A phenylalanine flanked by arginines stands out in this site on the thermostable hemolysin from Sphingomonadaceae, a mostly helical surface of mixed charged and nonpolar side chains. The binder is a 74-residue minibinder that meets it with two helices. All structures and binding effects described here are inferred by computation, not observed in experiments.

Target sequence: MDRTSVEELIAWRYAEEYQATLRFEYPGFQAQKCCGATKAALGYRRADAGGLFLEAYLDVPVESVLQDMLGRSFARRDIVEIGNLASCNALAMIALWARTANDLGSDAEIAVAVLTAPLRAMFSRLGIPLTEIAPADPARLCGNKSDWGEYYKNEPVICAGLIAEGQQRLTRFAARIERRAA

Starting binder: RKVIYVDDDGDFGDVDLDELEPDSEEAYDPLNLLHEAARLAIRLANRSDDPERRAILLRIAYDAFDVIVETLEA

Modelled complex:
């Protein structure tokens, strides 16, 4: 996986979709290729590696919000943040999400992400259980607000989902995508 | 030479018809094209000052999501 091509896709889609300029801050990346080109990408960060980027929107650590909203205690080693979601097409996007759930599900239990309304709508239609746990208010960010362009018109919200539940739903769709390609 | 995007001016890049092999067929899959149209509708909705036009465009986009998922589910 070439970090440079992943960063180029993410930057290009954010500029196209939101007229936004982003800096890449995630230590991990995953990508999905189609026809020799990267067609979908995302970044991730484990919560035991330090503060999460979405915690800038919060007054307390994310695990406290999860306990309040989900009624469960999560250690930071069980939490992964997903961000910088970019895709050129739906089939690559869904395949990427399935592979990411498979790869991260052995080491983490719950994913947290700031998701735009269109992404929440697609997750909902795929039947992936998500809980909206906190607003993503741009007023809480220092600096760089202008770098996000039109992003906040898409009503982003911090969401949480158990990786195993997402994996269960995504595996079926990924298998159907593979059959369409065969 | 490829056509892989629509920019803000509405221009298209070129399509290389000689590279329409089985691997490129996934890039032209009707569901992927439908999804790109849905994303365009959302961008137009975000740029519209008219609430009724915005609502129509978002409905187009979300109906397209429904069709994509229903087709994969079938």
């Amino acid at each position: 996986m070439d970090r440079t091509s992943v960063e180029e896709l993410i930057a290009w889609r954010y500029a196209e979709e939101y007229q936004a300029t982003l800096r890449f801050e995630y230590p991990g990346f995953q990508a999905q290729k189609c026809c020799g080109a990267t067609k979908a990408a995302l970044g991730y960060r484990r919560a035991d590696a330090g503060g999460l980027f979405l915690e800038a929107y919060l007054d307390v650590p994310v695990e406290s919000v999860l306990q309040d909203m989900l009624g469960r205690s999560f250690a930071r080693r069980d939490i992964v943040e997903i961000g910088n979601l970019a895709s050129c097409n739906a089939l690559a996007m869904i395949a990427l999400w399935a592979r990411t759930a498979n790869d991260l599900g052995s080491d983490a239990e719950i994913a947290v992400a700031v998701l735009t309304a269109p992404l929440r709508a697609m997750f909902s239609r795929l039947g992936i259980p998500l809980t909206e746990i906190a607003p993503a208010d741009p007023a809480r960010l220092c600096g760089n607000k202008s770098d996000w362009g039109e992003y906040y018109k898409n009503e982003p919200v911090i969401c949480a989902g158990l990786i195993a539940e997402g994996q269960q739903r995504l595996t079926r769709f990924a298998a159907r995508i593979e059959r369409r390609a065969a | 030479r490829k056509v892989i995007y629509v920019d803000d001016d509405g221009d298209f890049g070129d399509v290389d018809l000689d590279e329409l092999e089985p691997d490129s067929e996934e890039a032209y899959d009707p569901l992927n094209l439908l999804h790109e149209a849905a994303r365009l509708a959302i961008r137009l909705a975000n740029r519209s000052d008219d609430p009724e036009r915005r609502a129509i465009l978002l409905r187009i986009a979300y109906d397209a999501f429904d069709v994509i998922v229903e087709t994969l589910e079938a």

Substitutions are always in the binder. Each mutant is made from and compared with the parent sequence, meaning the best design up to that point.

What happens when D8S, D29S, Y62H and E73F are made together?

Prediction: The combination is severely damaging, and no reliable complex is modelled. In the parent sequence, binder D29 and E73 form salt bridges with target R180 and R172, and Y62 rests against target A121, while D8 has no stable contact. Serine and phenylalanine cannot keep those charge pairs, but the cost cannot be assigned to one substitution.

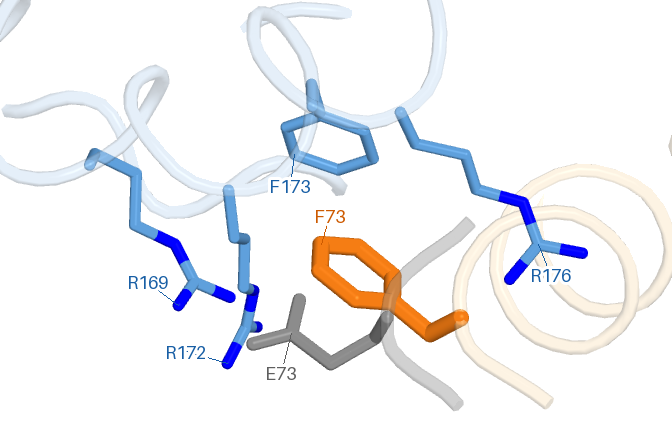
E73F near target R169, R172, F173 and R176, with the old side chain gray, the new one orange and target residues blue. Each close-up shows one of several predicted models, with close polar atoms joined by dashes; the text counts only contacts that most of the models share.

How does the binder respond to E36D and N46T in its first helix?

Prediction: Computed binding goes down sharply. Binder N46 hydrogen-bonds with target K153 and N154, whereas threonine holds no lasting contact, and the binder shifts. Position 36 only grazes target C88 with either side chain. The likelier cause is therefore N46T, whose shorter side chain lacks the amide.

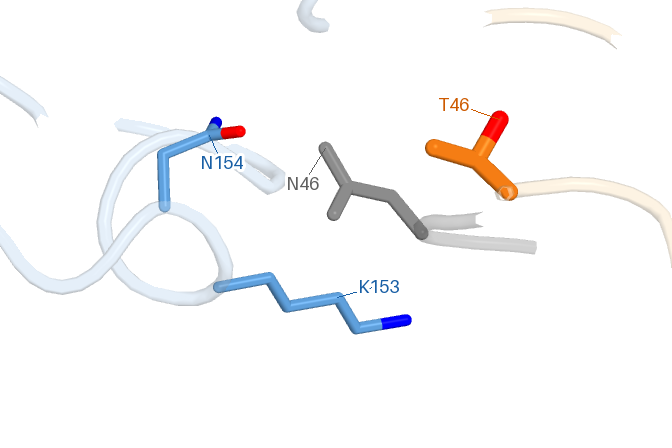
N46T with target K153 and N154.

What is the effect of L58E and E73A, both in the second helix?

Prediction: The pair is tolerated, with no clear gain, and the parent sequence stays. Alanine gives up the salt bridge to target R172 and the contact with F173, making a backbone hydrogen bond to R172 as the binder repositions. Binder position 58 stays off the interface. The salt bridge appears dispensable.

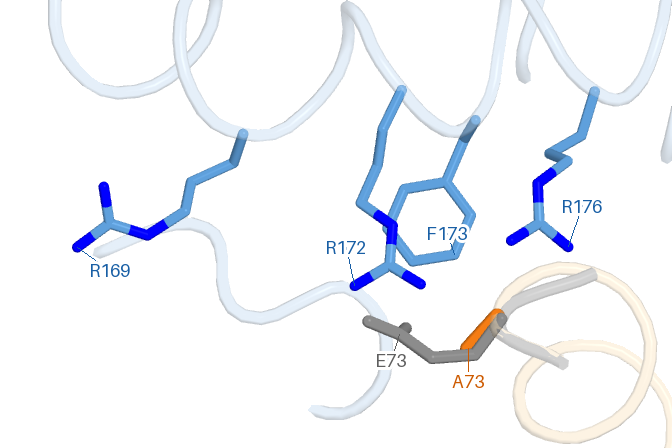
E73A with target R169, R172, F173 and R176.

How does a mutant with I4V, R39Q, A45V and P51E compare?

Prediction: Computed binding is about level, so none is kept. Only binder position 39 touches the target. Arginine there pairs with target E17 but lies near the like-charged R13. Glutamine hydrogen-bonds to R13 and keeps the bond to the backbone of target S87, so relief from repulsion may offset the lost salt bridge.

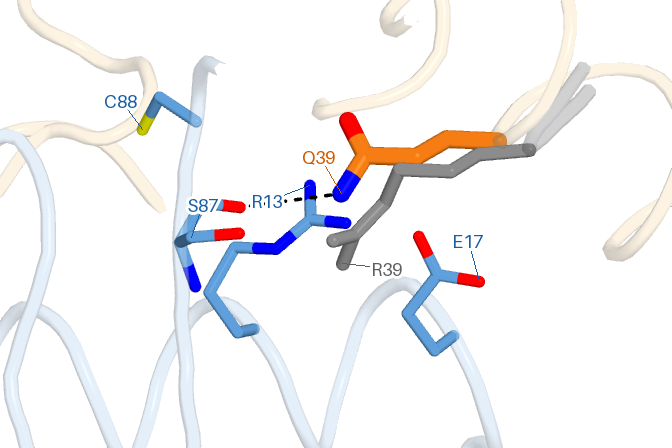
R39Q with target R13, E17, S87 and C88.

What follows from combining L40R with E73A?

Prediction: The effect is positive, and this mutant becomes the parent sequence. Binder A73 only brushes target F173 and R176, while neighbouring L72 gains a nonpolar contact with target I177 and loses its backbone bond to R176. Position 40 has no steady contact before or after. Since E73A brought no gain alongside L58E, L40R may contribute, though the contacts do not show how.

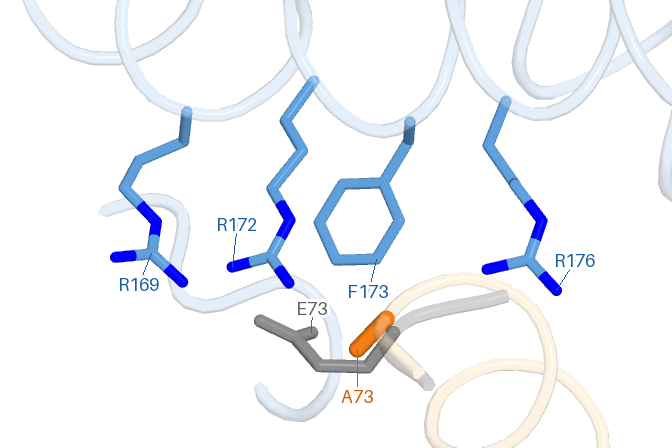
E73A, from the mutant containing L40R, with target R169, R172, F173 and R176.

What do R43Y, R47H, V69F and L72R do to the interface?

Prediction: They greatly impair modelled binding, leaving no dependable placement. Binder R43 and R47 had formed salt bridges with target E17 and E150. Binder V69 had nestled against target R125, L126 and F173, and L72 against L91, F173 and I177. Lost charge pairs, extra bulk and a charge on a nonpolar patch could each contribute.

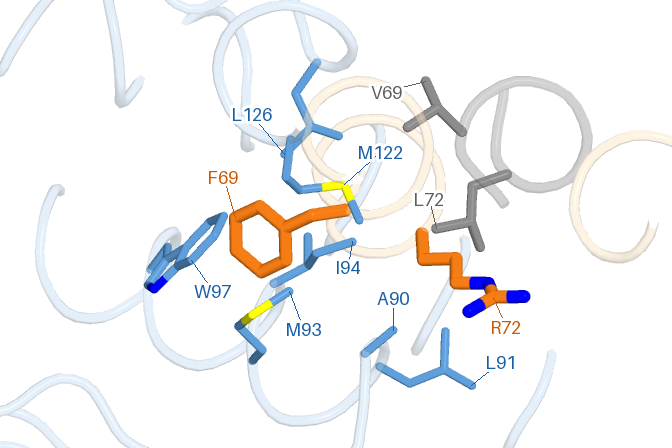
V69F and L72R laid onto the earlier design's pose, with target residues including L91, I94, M122 and L126.

How do D29Y, N32W, R39N and D66Q fare as a set?

Prediction: The set is highly damaging, and the binder finds no convincing position. In the parent sequence, binder N32 hydrogen-bonds to the backbone of target A90 and L91, an arrangement bulky tryptophan probably cannot copy. The substitutions also remove the charges that pair binder D29 and D66 with target R180 and R125, and shorten the residue that reaches target S87.

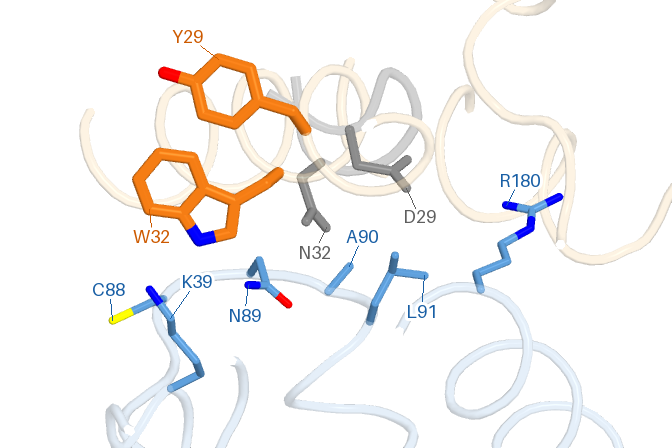
N32W and D29Y with target residues including N89, A90, L91 and R180.

What results from D29R, I42H, V69Q and L72E?

Prediction: Computed binding falls steeply, with no trustworthy complex. Binder I42 had rested on target P118, and V69 and L72 on the patch around target F173. All three become polar, which would make them costly to bury. D29R also puts a positive charge where aspartate had paired with target R180.

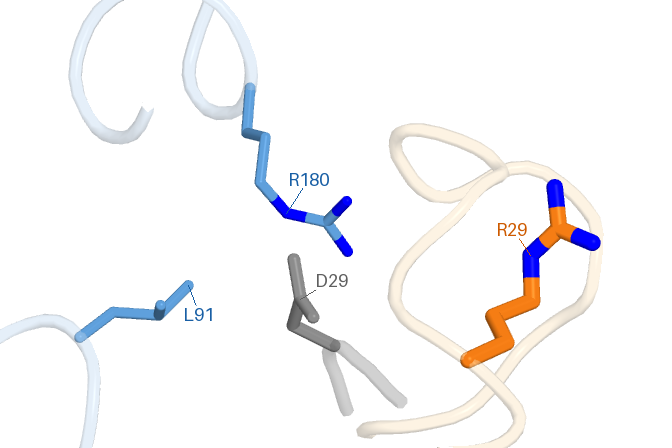
D29R laid onto the earlier design's pose, with target L91 and R180.

What does pairing N46W with L72I do?

Prediction: The effect is strongly negative. Tryptophan lies against target A117, K153 and E155 but makes none of the asparagine's hydrogen bonds. Isoleucine keeps target L91 and F173 and loses I177. Either could be responsible, although the earlier N46T mutant also points to a need for the amide at binder position 46.

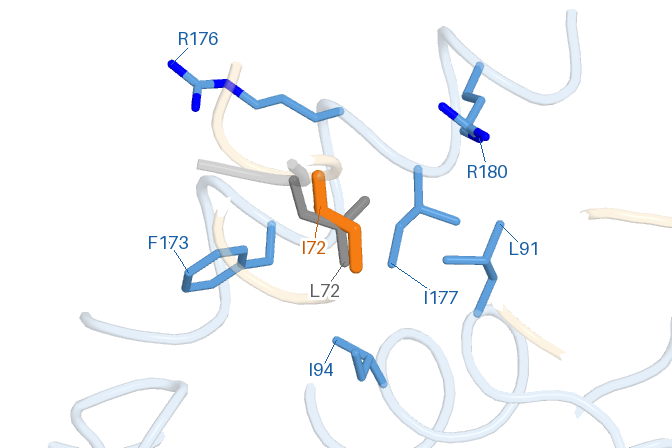
L72I with target residues including L91, F173 and I177.

Where do I42K, F65Q, D66T and A74Y leave the design?

Prediction: Modelled binding is badly impaired, and no credible complex emerges. Binder I42 and F65 had covered target P118, with F65 also spanning A121 and M122, a nonpolar surface that lysine and glutamine probably suit poorly. D66T removes the charge facing target R125. A74Y enlarges the last residue, whose contact was a backbone bond to target R176.

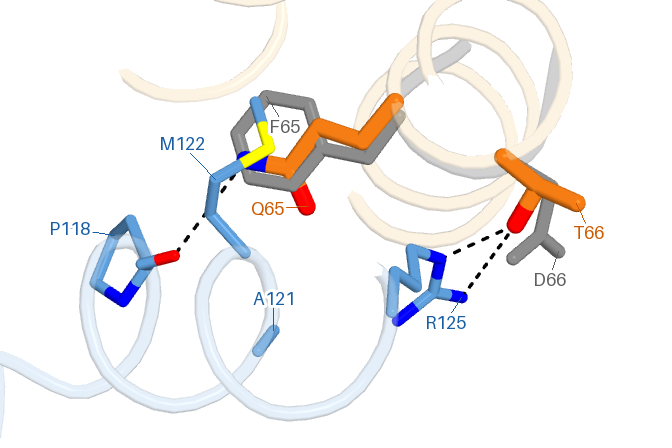
F65Q and D66T with target P118, A121, M122 and R125.

What is the outcome of R39E with D66N?

Prediction: The pair is very damaging, with no reliable binding arrangement. Binder R39 had hydrogen-bonded to target S87, and glutamate here might be repelled by nearby target E17. Asparagine at binder position 66 keeps the size of aspartate but cannot form its salt bridge with target R125. The two effects cannot be separated.

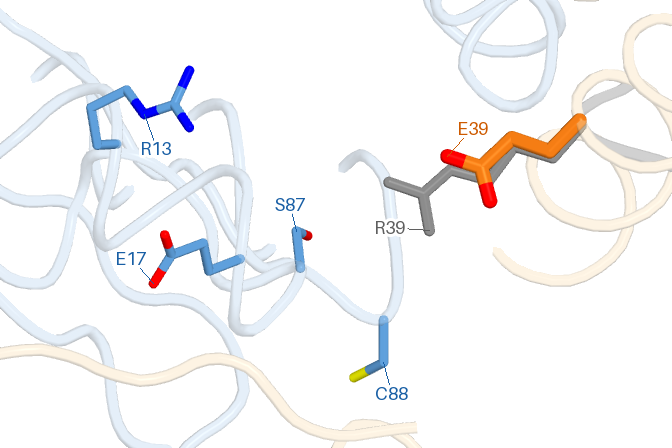
R39E with target R13, E17, S87 and C88.

How about R39M together with R47G?

Prediction: Both are tolerated, without enough benefit to be kept. Methionine drops the hydrogen bonds to target S87 and only skims E17 and P118. Glycine gives up the salt bridge with target E150, and the binder settles differently. Neither binder arginine seems essential, so the previous loss probably reflects the new negative charge, D66N or both.

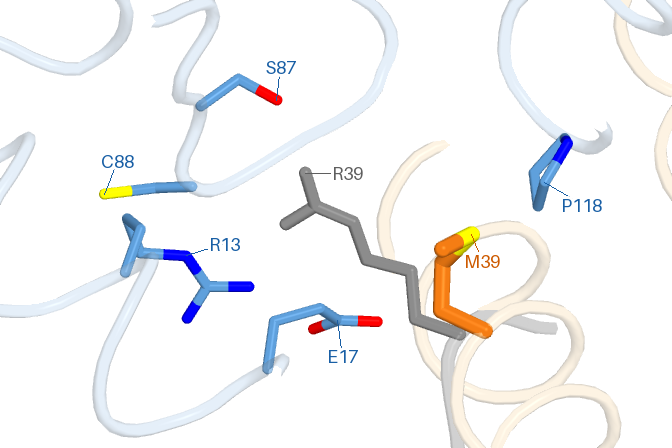
R39M with target R13, E17, S87, C88 and P118.

What comes of D29Q, L31E, N32F and F65V?

Prediction: Computed binding drops heavily, and the binder cannot be placed with confidence. Binder D29, L31 and N32 had all touched target L91. The mutant puts a charge beside that leucine and removes the amide that bonded to its backbone. Valine at binder position 65 is also probably too small to span target P118, A121 and M122.

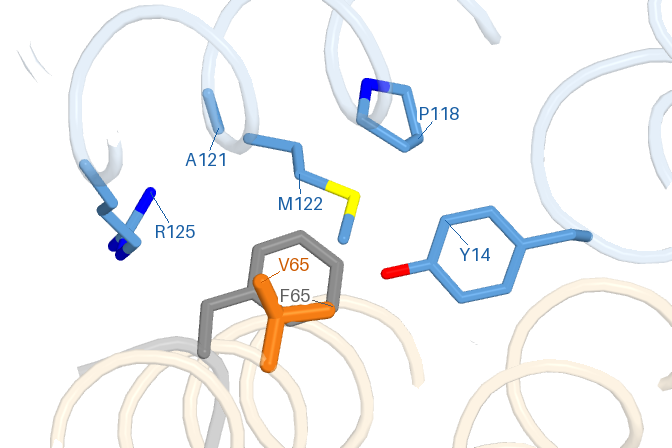
F65V with target Y14, P118, A121, M122 and R125.

How does the design change with E26D, D29Y, R54G and A73V?

Prediction: The effect is markedly negative. Binder position 26 loses target C34, position 29 loses L91 and R180, and binder L31 and N32 also give up contacts there. New contacts from binder V73 to target F173, and Y28 to L91 and I177, evidently do not compensate. Position 54 is off the interface, though glycine could weaken its helix.

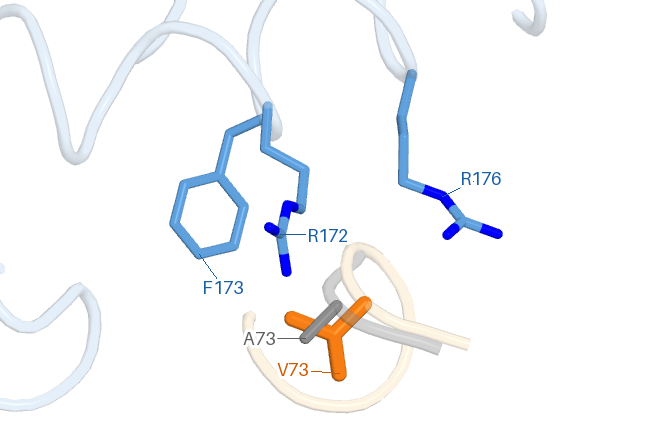
A73V with target R172, F173 and R176.

What is the effect of L20F, E21P, Y28F and P30A, around the start of the first helix?

Prediction: The set is advantageous and becomes the parent sequence. Binder Y28 had no steady contact, but F28 lies against target L91 and R180, which binder D29 now leaves. Binder D23 gains a salt bridge with target R176. Positions 20 and 21 stay off the target, and position 30 loses a slight touch with R180. The proline changes may reshape this segment and help present the ring, but no substitution is tested alone.

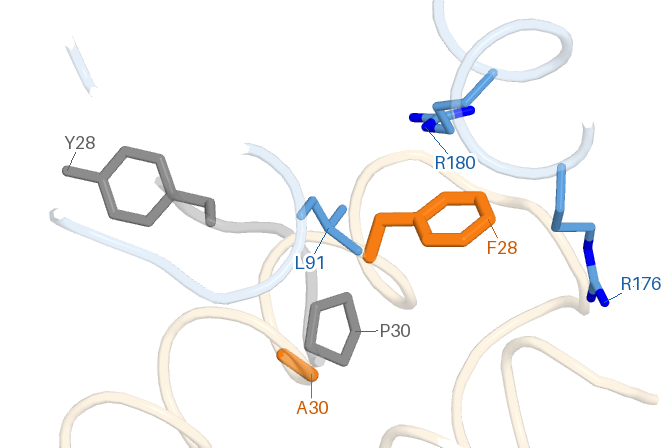
Y28F and P30A with target L91, R176 and R180, the old binder laid onto the new pose.

What do S48T, in a loop, and R54K, in the second helix, produce?

Prediction: Computed binding is essentially unchanged, and the parent sequence stays. Both substitutions are conservative, and neither position holds a contact before or after. A new hydrogen bond from binder H35 to the backbone of target A90 brings no clear benefit.

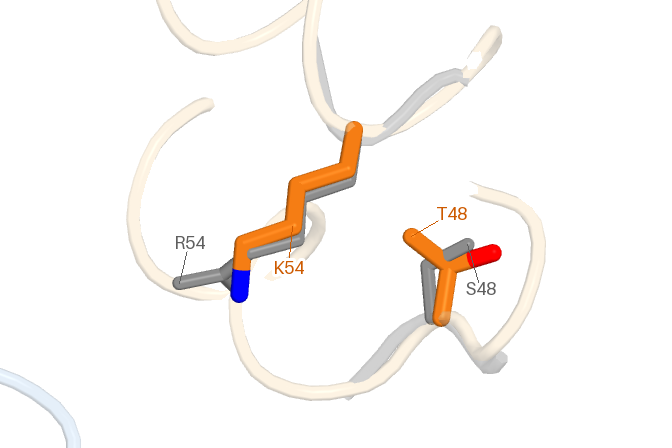
S48T and R54K, with no target residue close enough to be drawn.

The best design overall carries L20F, E21P, Y28F, P30A, L40R and E73A. It is predicted to bind far better than the starting binder, with a confidently modelled interface.

Final binder: RKVIYVDDDGDFGDVDLDEFPPDSEEAFDALNLLHEAARRAIRLANRSDDPERRAILLRIAYDAFDVIVETLAA

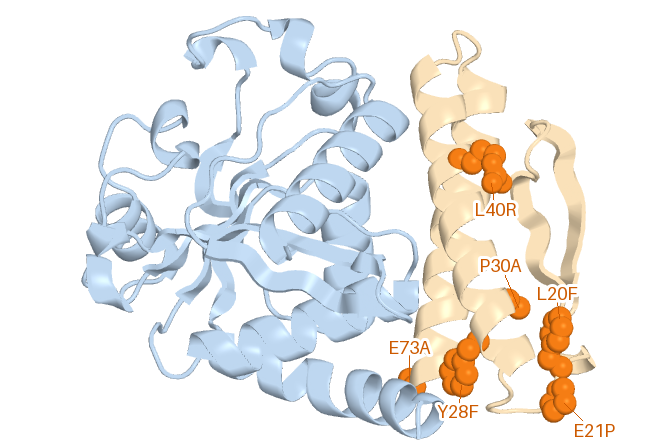
The whole final complex, with the target pale blue, the binder pale orange and side chains that differ from the start as orange spheres.

The predictions favor nonpolar side chains over this target's nonpolar patches: binder I42 and F65 on target P118, A121 and M122, binder V69 and L72 around target F173, and binder F28 against target L91. They also favor asparagine at binder position 32, for the backbone of target A90 and L91, and at 46, for target K153 and N154. Acidic residues suit the target's arginines, with binder D66 facing R125, D23 facing R176 and E25 facing R180. Most of these preferences are inferred from contacts and from substitutions made in groups.

There is more freedom at binder position 39, where glutamine and methionine are tolerated, at 47, which can lose its charge, and at 73, where alanine suffices. The predictions argue against polar or charged residues on the nonpolar patches, replacing either asparagine, neutralizing D66 or placing an acid at 39. Binder D29 also calls for caution: every mutant that replaces it fares much worse, always with other substitutions present, yet the final design does without its salt bridge.